# Fitting a helical minibinder to an acyl-CoA thioesterase

This site on the Thermosyntropha acyl-CoA thioesterase poses a problem of mixed chemistry. Its strands display greasy side chains right beside charged ones, and a polar loop borders them. A binder has to cover the former while leaving the latter either partnered or in water.

Target sequence: MSAYERIAPELYAYICNTVSDTPFYNLIGINLERIEKGHAVLSVWPKEDHLNPLGMVHGGLVVTLADAAMGNAIRSMGIKGVTADITVSFISPPPLGVKIEAEGRVLKAGQNLIFAEAEVWAEKKLIAKSQGTFFKTGEISLG

Starting binder, 64 residues in three helices: MKQSILETARRVVELLTEEPDGAEQAISLIRKAIASLTAEEAVELYEAIAEAEDEYAEEERRRQ

All structures and binding outcomes here are computed predictions, with nothing measured. Each variant is compared with the baseline, the best design up to that point. Mutations always belong to the binder.

## Helices 2 and 3 along the strands

A33S alters a helix 2 alanine that has no steady contact with the target. The variant is predicted to bind far less strongly, and no reliable pose emerges. Contacts don't explain this, though serine may destabilize the helix.

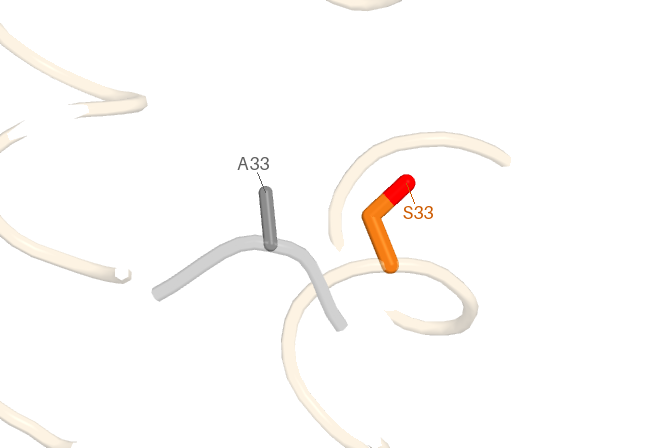
A33S, with no target residue close enough to draw; close-ups show old side chains in gray, new ones in orange and target residues in blue. Only one of the repeated predictions is pictured each time, with dashes for its possible hydrogen bonds; the text counts only contacts that most of the models share.

I30S+A50E+D54Y+A57L changes Ile30, which rests on target Phe115, and helix 3 residues that meet target Lys108 (Ala50) and Gln111 (Asp54, and faintly Ala57). Predicted affinity goes down sharply, leaving the pose uncertain. Losing Ile30's hydrophobic cover could contribute, but the mutations can't be separated.

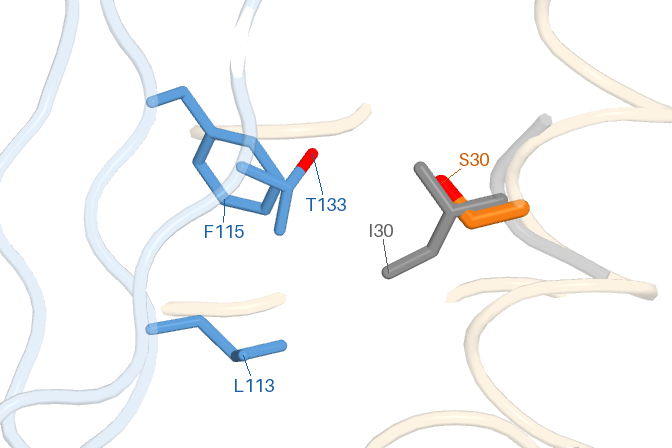
I30S overlaid on the baseline pose, near target Leu113, Phe115 and Thr133.

In A23M+I27N+Y46T+E47D, Ala23 starts against target Phe135, and Ile27 against Ala84, Asp85, Thr133 and Phe135. Tyr46 lies across target Leu107, Lys108 and Phe115 and hydrogen-bonds to Gln131, while Glu47 grazes Lys108. This binder is expected to bind much less tightly. It has no dependable placement, perhaps because two broad packing surfaces shrink or turn polar together.

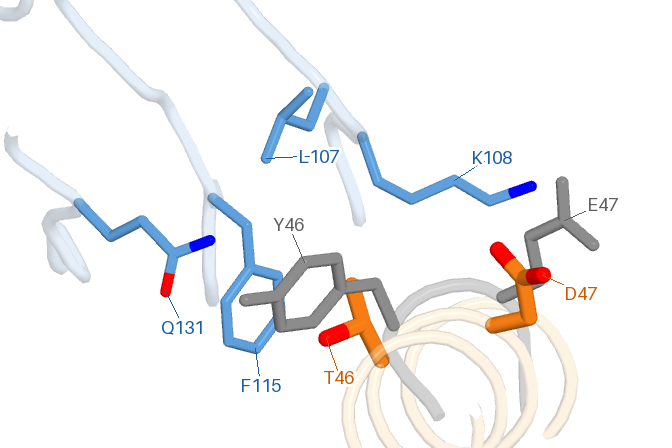
Y46T and E47D with target Leu107, Lys108, Phe115 and Gln131.

## Helix 3 and the loop beside it

Y46D replaces only that tyrosine, with its packing and its bond to target Gln131. The model has this variant binding far less strongly. The pose shifts, and Asp46 now meets target Gly110 and Leu113, hydrogen-bonding to the backbone of Asn112 and Leu113. A short carboxylate probably cannot stand in for a ring on a greasy patch.

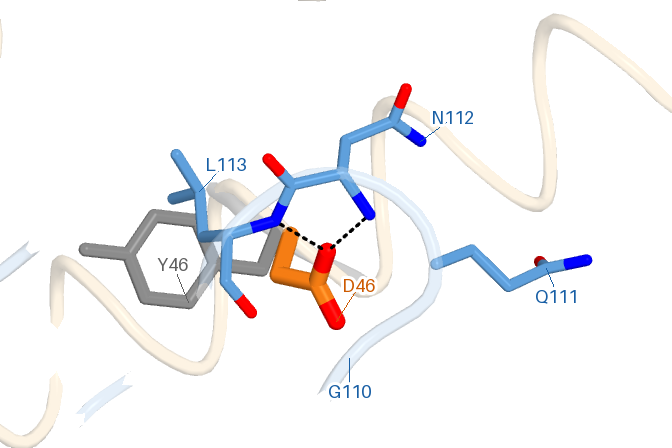
Y46D with the old binder overlaid on the new pose, beside target Gly110, Gln111, Asn112 and Leu113.

D54A removes the side chain that hydrogen-bonds to target Gln111. Computed affinity falls steeply, and the complex no longer has a trustworthy pose. Alanine cannot supply that bond, which may help hold helix 3 against the loop.

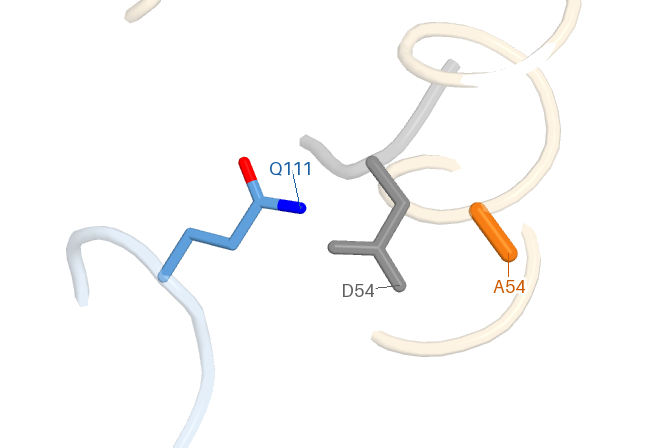
D54A next to target Gln111.

## Around Gln131 and the hydrophobic patches

I34Q changes a helix 2 isoleucine that just brushes target Gln131. The binder is predicted to bind more tightly, and this becomes the baseline. Gln34 lightly contacts target Gln131 and Thr133, polar neighbors that plausibly suit an amide better than a hydrocarbon.

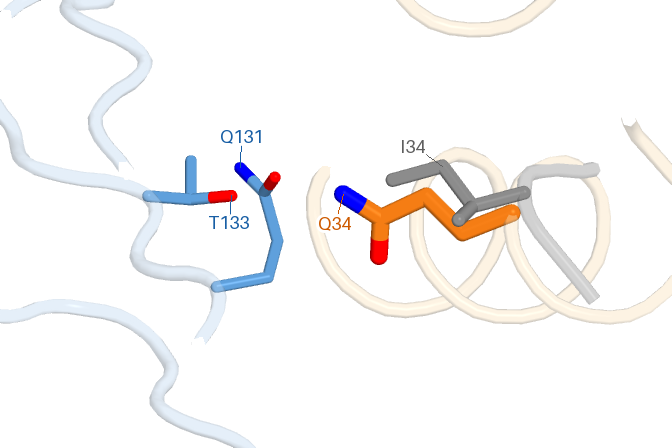
I34Q with target Gln131 and Thr133.

R31A+Y46M+A50Y+A57T includes Arg31 of helix 2, which forms a salt bridge with target Asp85 and a hydrogen bond to the Ile86 backbone. It also replaces Tyr46, Ala50 against target Lys108, and Ala57 near Gln111. Modelled binding is far weaker, with no settled pose. Lost polar bonds or crowding at position 50 could each be responsible.

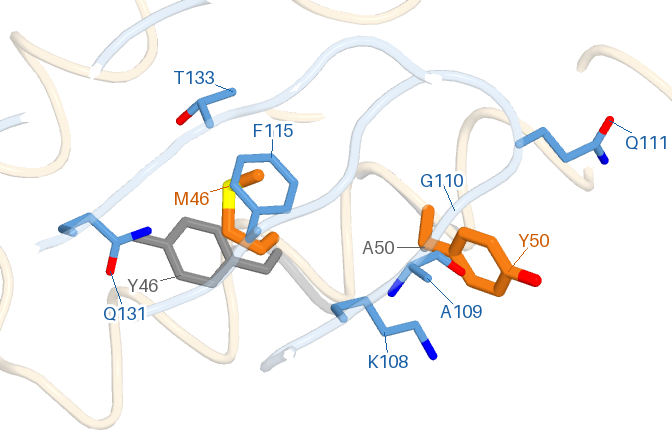
Y46M and A50Y overlaid on the baseline pose, with target Lys108, Gln111, Phe115 and Gln131 among their neighbors.

L16K swaps the helix 1 leucine that nestles against target Leu113 and Phe135. Predicted affinity drops a long way, and the binder cannot be placed reliably. The likely cost is putting a charge between two hydrophobic side chains.

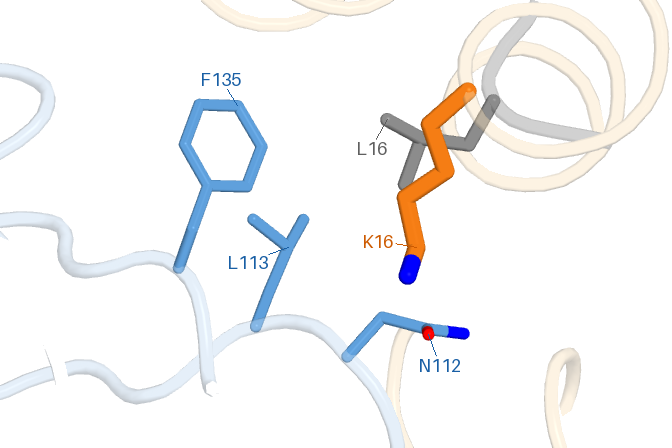
L16K overlaid on the baseline pose, beside target Asn112, Leu113 and Phe135.

## The charged contacts and nearby surface

A23S+R31M+E47N+I49M touches Arg31's link to target Asp85, along with residues that skim Phe135 (Ala23) or lean on Lys108 (Glu47) and Phe115 (Ile49). The binder is expected to hold on much less tightly. Its pose is unresolved; methionine's inability to form the salt bridge is one candidate cause.

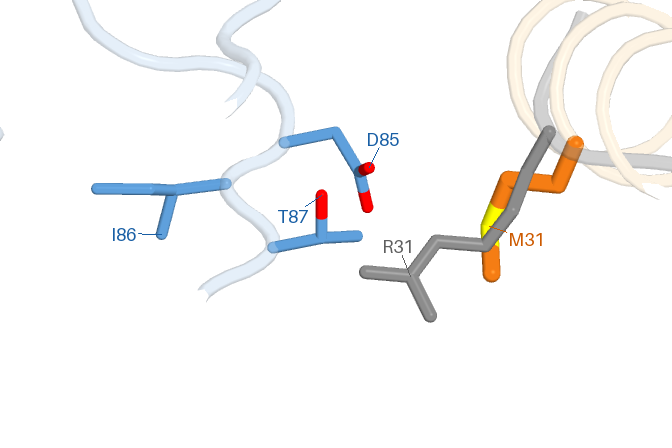
R31M overlaid on the baseline pose, near target Asp85, Ile86 and Thr87.

E47D, now on its own, shortens the glutamate lying against target Lys108. The variant is predicted to bind about as strongly, so the baseline stays. Asp47 forms a salt bridge with Lys108, but a pairing that competes with water may add little.

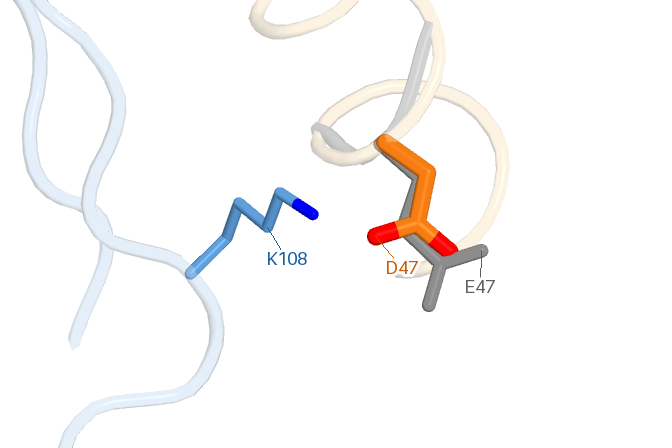
E47D beside target Lys108.

E44D shortens another helix 3 glutamate, this one without a lasting target contact. Computed affinity holds roughly steady, and the mutation is not kept. Asp44 also stays clear of the target and preserves the charge, which may be why little changes.

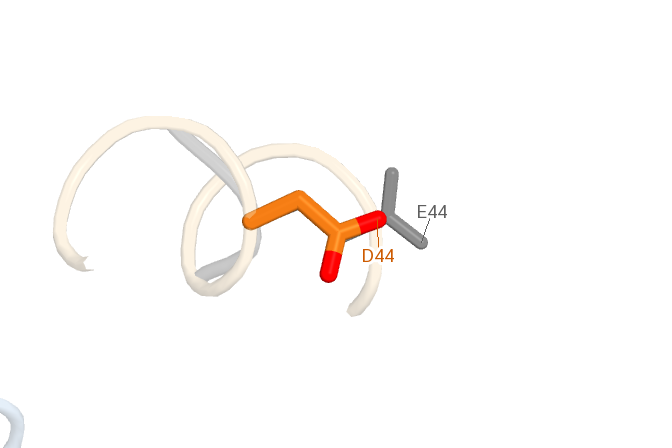
E44D, with no target residue near enough to be drawn.

## Across the strands to the loop backbone

R31M+Y46L+E47L+E53V replaces the binder's partners for target Asp85, Gln131 and Lys108. It also takes out Glu53 of helix 3, which sits against the loop and hydrogen-bonds to the backbone of target Gln111, Asn112 and Leu113. Binding is modelled as far looser, without a credible pose. These nonpolar replacements presumably leave polar target groups unsatisfied.

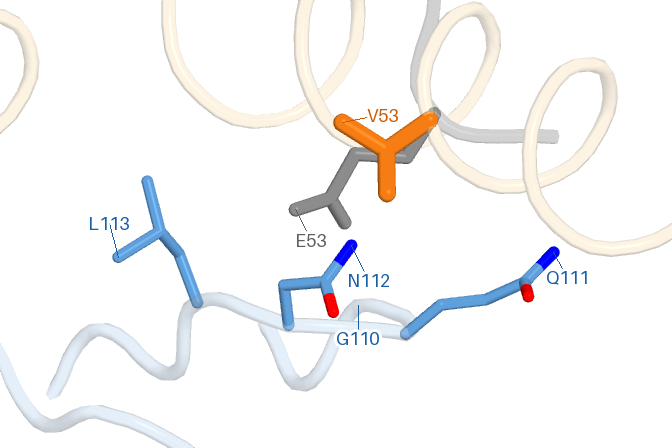
E53V overlaid on the baseline pose, against target Gly110, Gln111, Asn112 and Leu113.

I27M+I30M+I49H+D54Y changes the isoleucines covering target Ala84, Asp85 and Phe135 (Ile27) and Phe115 (Ile30 and Ile49), plus Asp54 at Gln111. The variant is predicted to bind much less strongly, and its position is uncertain. Shape may matter here, though losing Asp54 was already costly by itself.

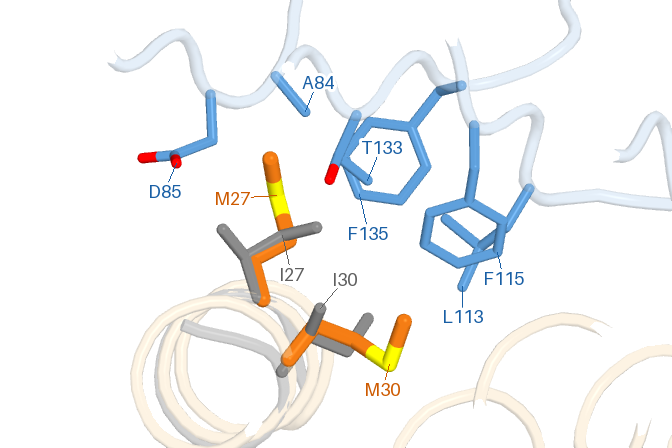
I27M and I30M overlaid on the baseline pose, with target Ala84, Asp85, Phe115 and Phe135 among those nearby.

V12D+R31K+Y46F+E53D alters Val12 of helix 1, which grazes target Leu113, and the binder's links to Asp85, Gln131 and the loop backbone. Expected affinity plunges, and no firm pose is found. The three conservative swaps change reach or remove a hydroxyl, but the new charge near Leu113 could equally be at fault.

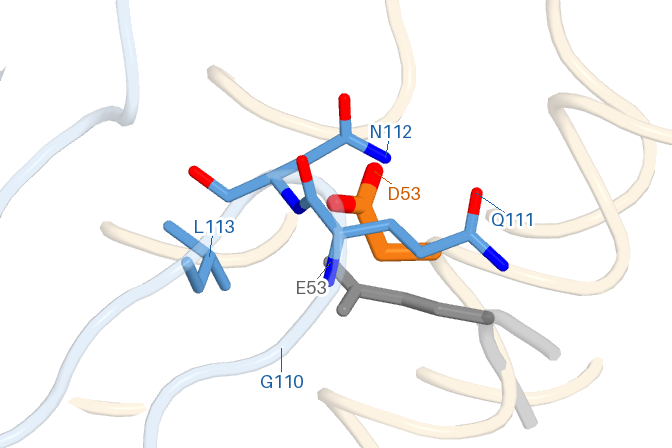
E53D overlaid on the baseline pose, beside the target's Gly110 to Leu113.

R31Y+E53I+D54K+A57Y replaces Arg31 at target Asp85 and the loop-facing Glu53, Asp54 and Ala57. This binder is predicted to bind far less tightly. Its docking is undetermined, which fits the loss of polar anchors at both ends of the site without singling one out.

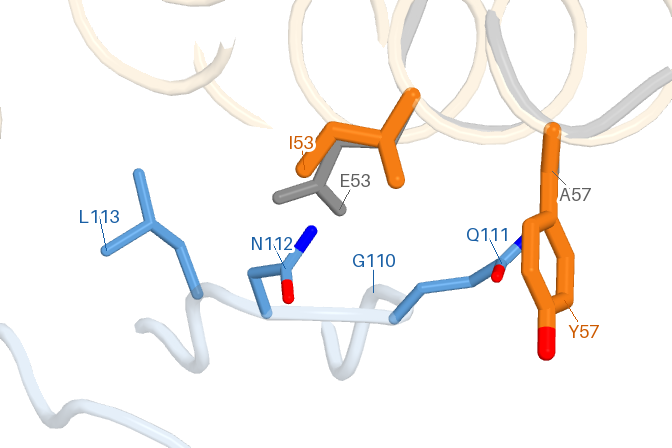
E53I and A57Y overlaid on the baseline pose, along the target's Gly110 to Leu113.

I27E changes just the isoleucine resting on target Ala84, Asp85 and Phe135. The variant is modelled to bind far less strongly and lacks a convincing pose. Glutamate probably suffers twice, being poor cover for a phenyl ring and sharing the charge of Asp85.

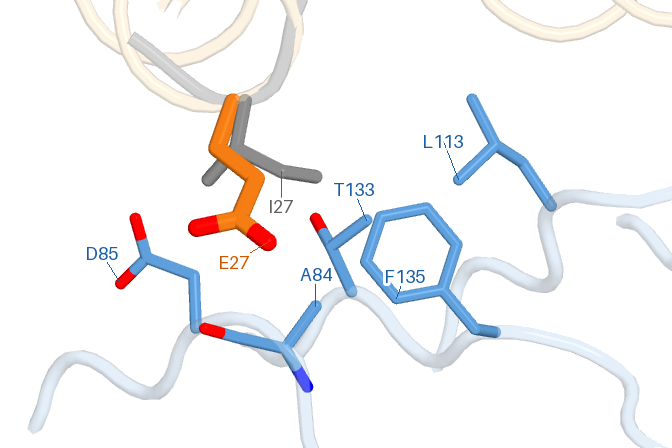
I27E with target Ala84, Asp85, Leu113, Thr133 and Phe135.

## The two ends of helix 3's footprint

K32R+A39R+V43L+E47D changes Lys32 in helix 2 and Ala39 and Val43 in helix 3, none in steady contact with the target, plus Glu47 against target Lys108. Predicted affinity goes up, making this the new baseline. Arg39 forms a salt bridge with target Glu117, Leu43 reaches Leu107, and Asp47 pairs with Lys108, while Arg32 stays out of contact. Since E47D alone was about neutral, the wider footprint is a plausible explanation, though no single mutation can be credited.

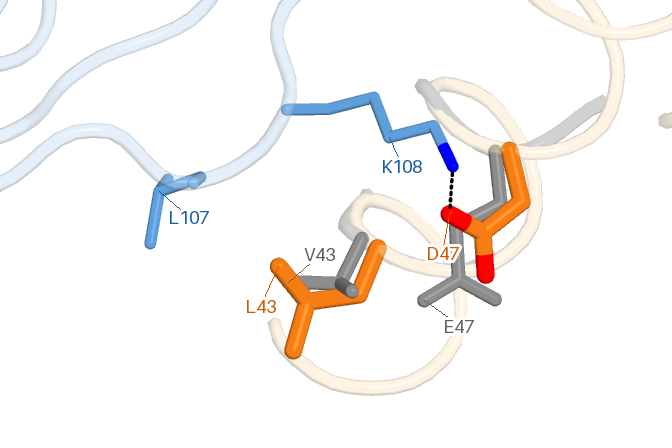
E47D and V43L with target Leu107 and Lys108.

E53N replaces the glutamate bonded to the backbone of target Gln111, Asn112 and Leu113. The binder is expected to bind less tightly, so Glu53 stays. Asn53 only brushes Gln111 and Asn112, likely because a shorter, neutral side chain cannot engage the backbone NH groups as well.

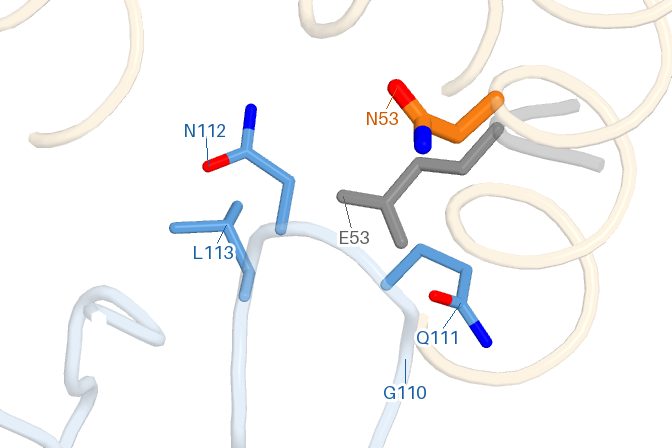
E53N beside target Gly110, Gln111, Asn112 and Leu113.

## The whole interface

The best design carries K32R+I34Q+A39R+V43L+E47D. It is predicted to bind far better than the starting binder, with a confidently modelled interface in which Gln34 now hydrogen-bonds to target Gln131.

Final binder: MKQSILETARRVVELLTEEPDGAEQAISLIRRAQASLTREEALELYDAIAEAEDEYAEEERRRQ

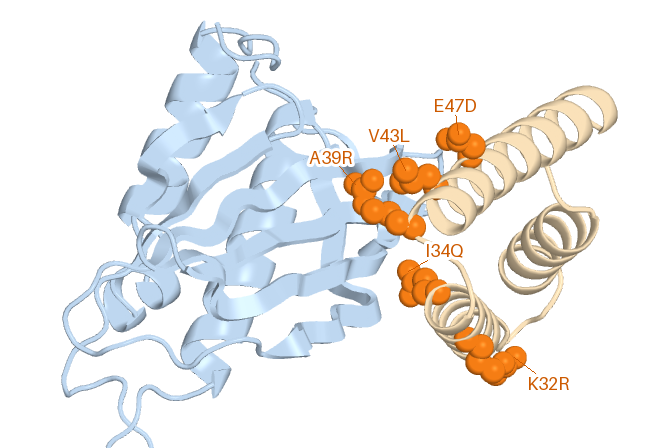
The final complex, with the target pale blue, the binder pale orange and side chains that differ from the start as orange spheres.

The predictions favor hydrophobic cover for the target's greasy residues: binder Leu16 on Leu113 and Phe135, Ile27 on Ala84 and Phe135, and Tyr46 across Leu107 and Phe115, its hydroxyl reaching Gln131. At the target's loop they favor the long carboxylate of Glu53 for the backbone and Asp54 for Gln111. Single mutations support all of these positions.

Binder Ile30 and Ile49 on Phe115, a small Ala50 by Lys108, and Arg31 opposite Asp85 also look worth keeping, though they were only changed in combinations. Around the edge, the models favor a polar Gln34, accept either acid at position 47, and support Arg39 and Leu43 as part of a group facing target Glu117 and Leu107.

They disfavor charges at binder positions 16, 27 and 46, shorter neutral side chains at 53 and 54, and serine in place of Ala33, even though that alanine makes no steady contact with the target.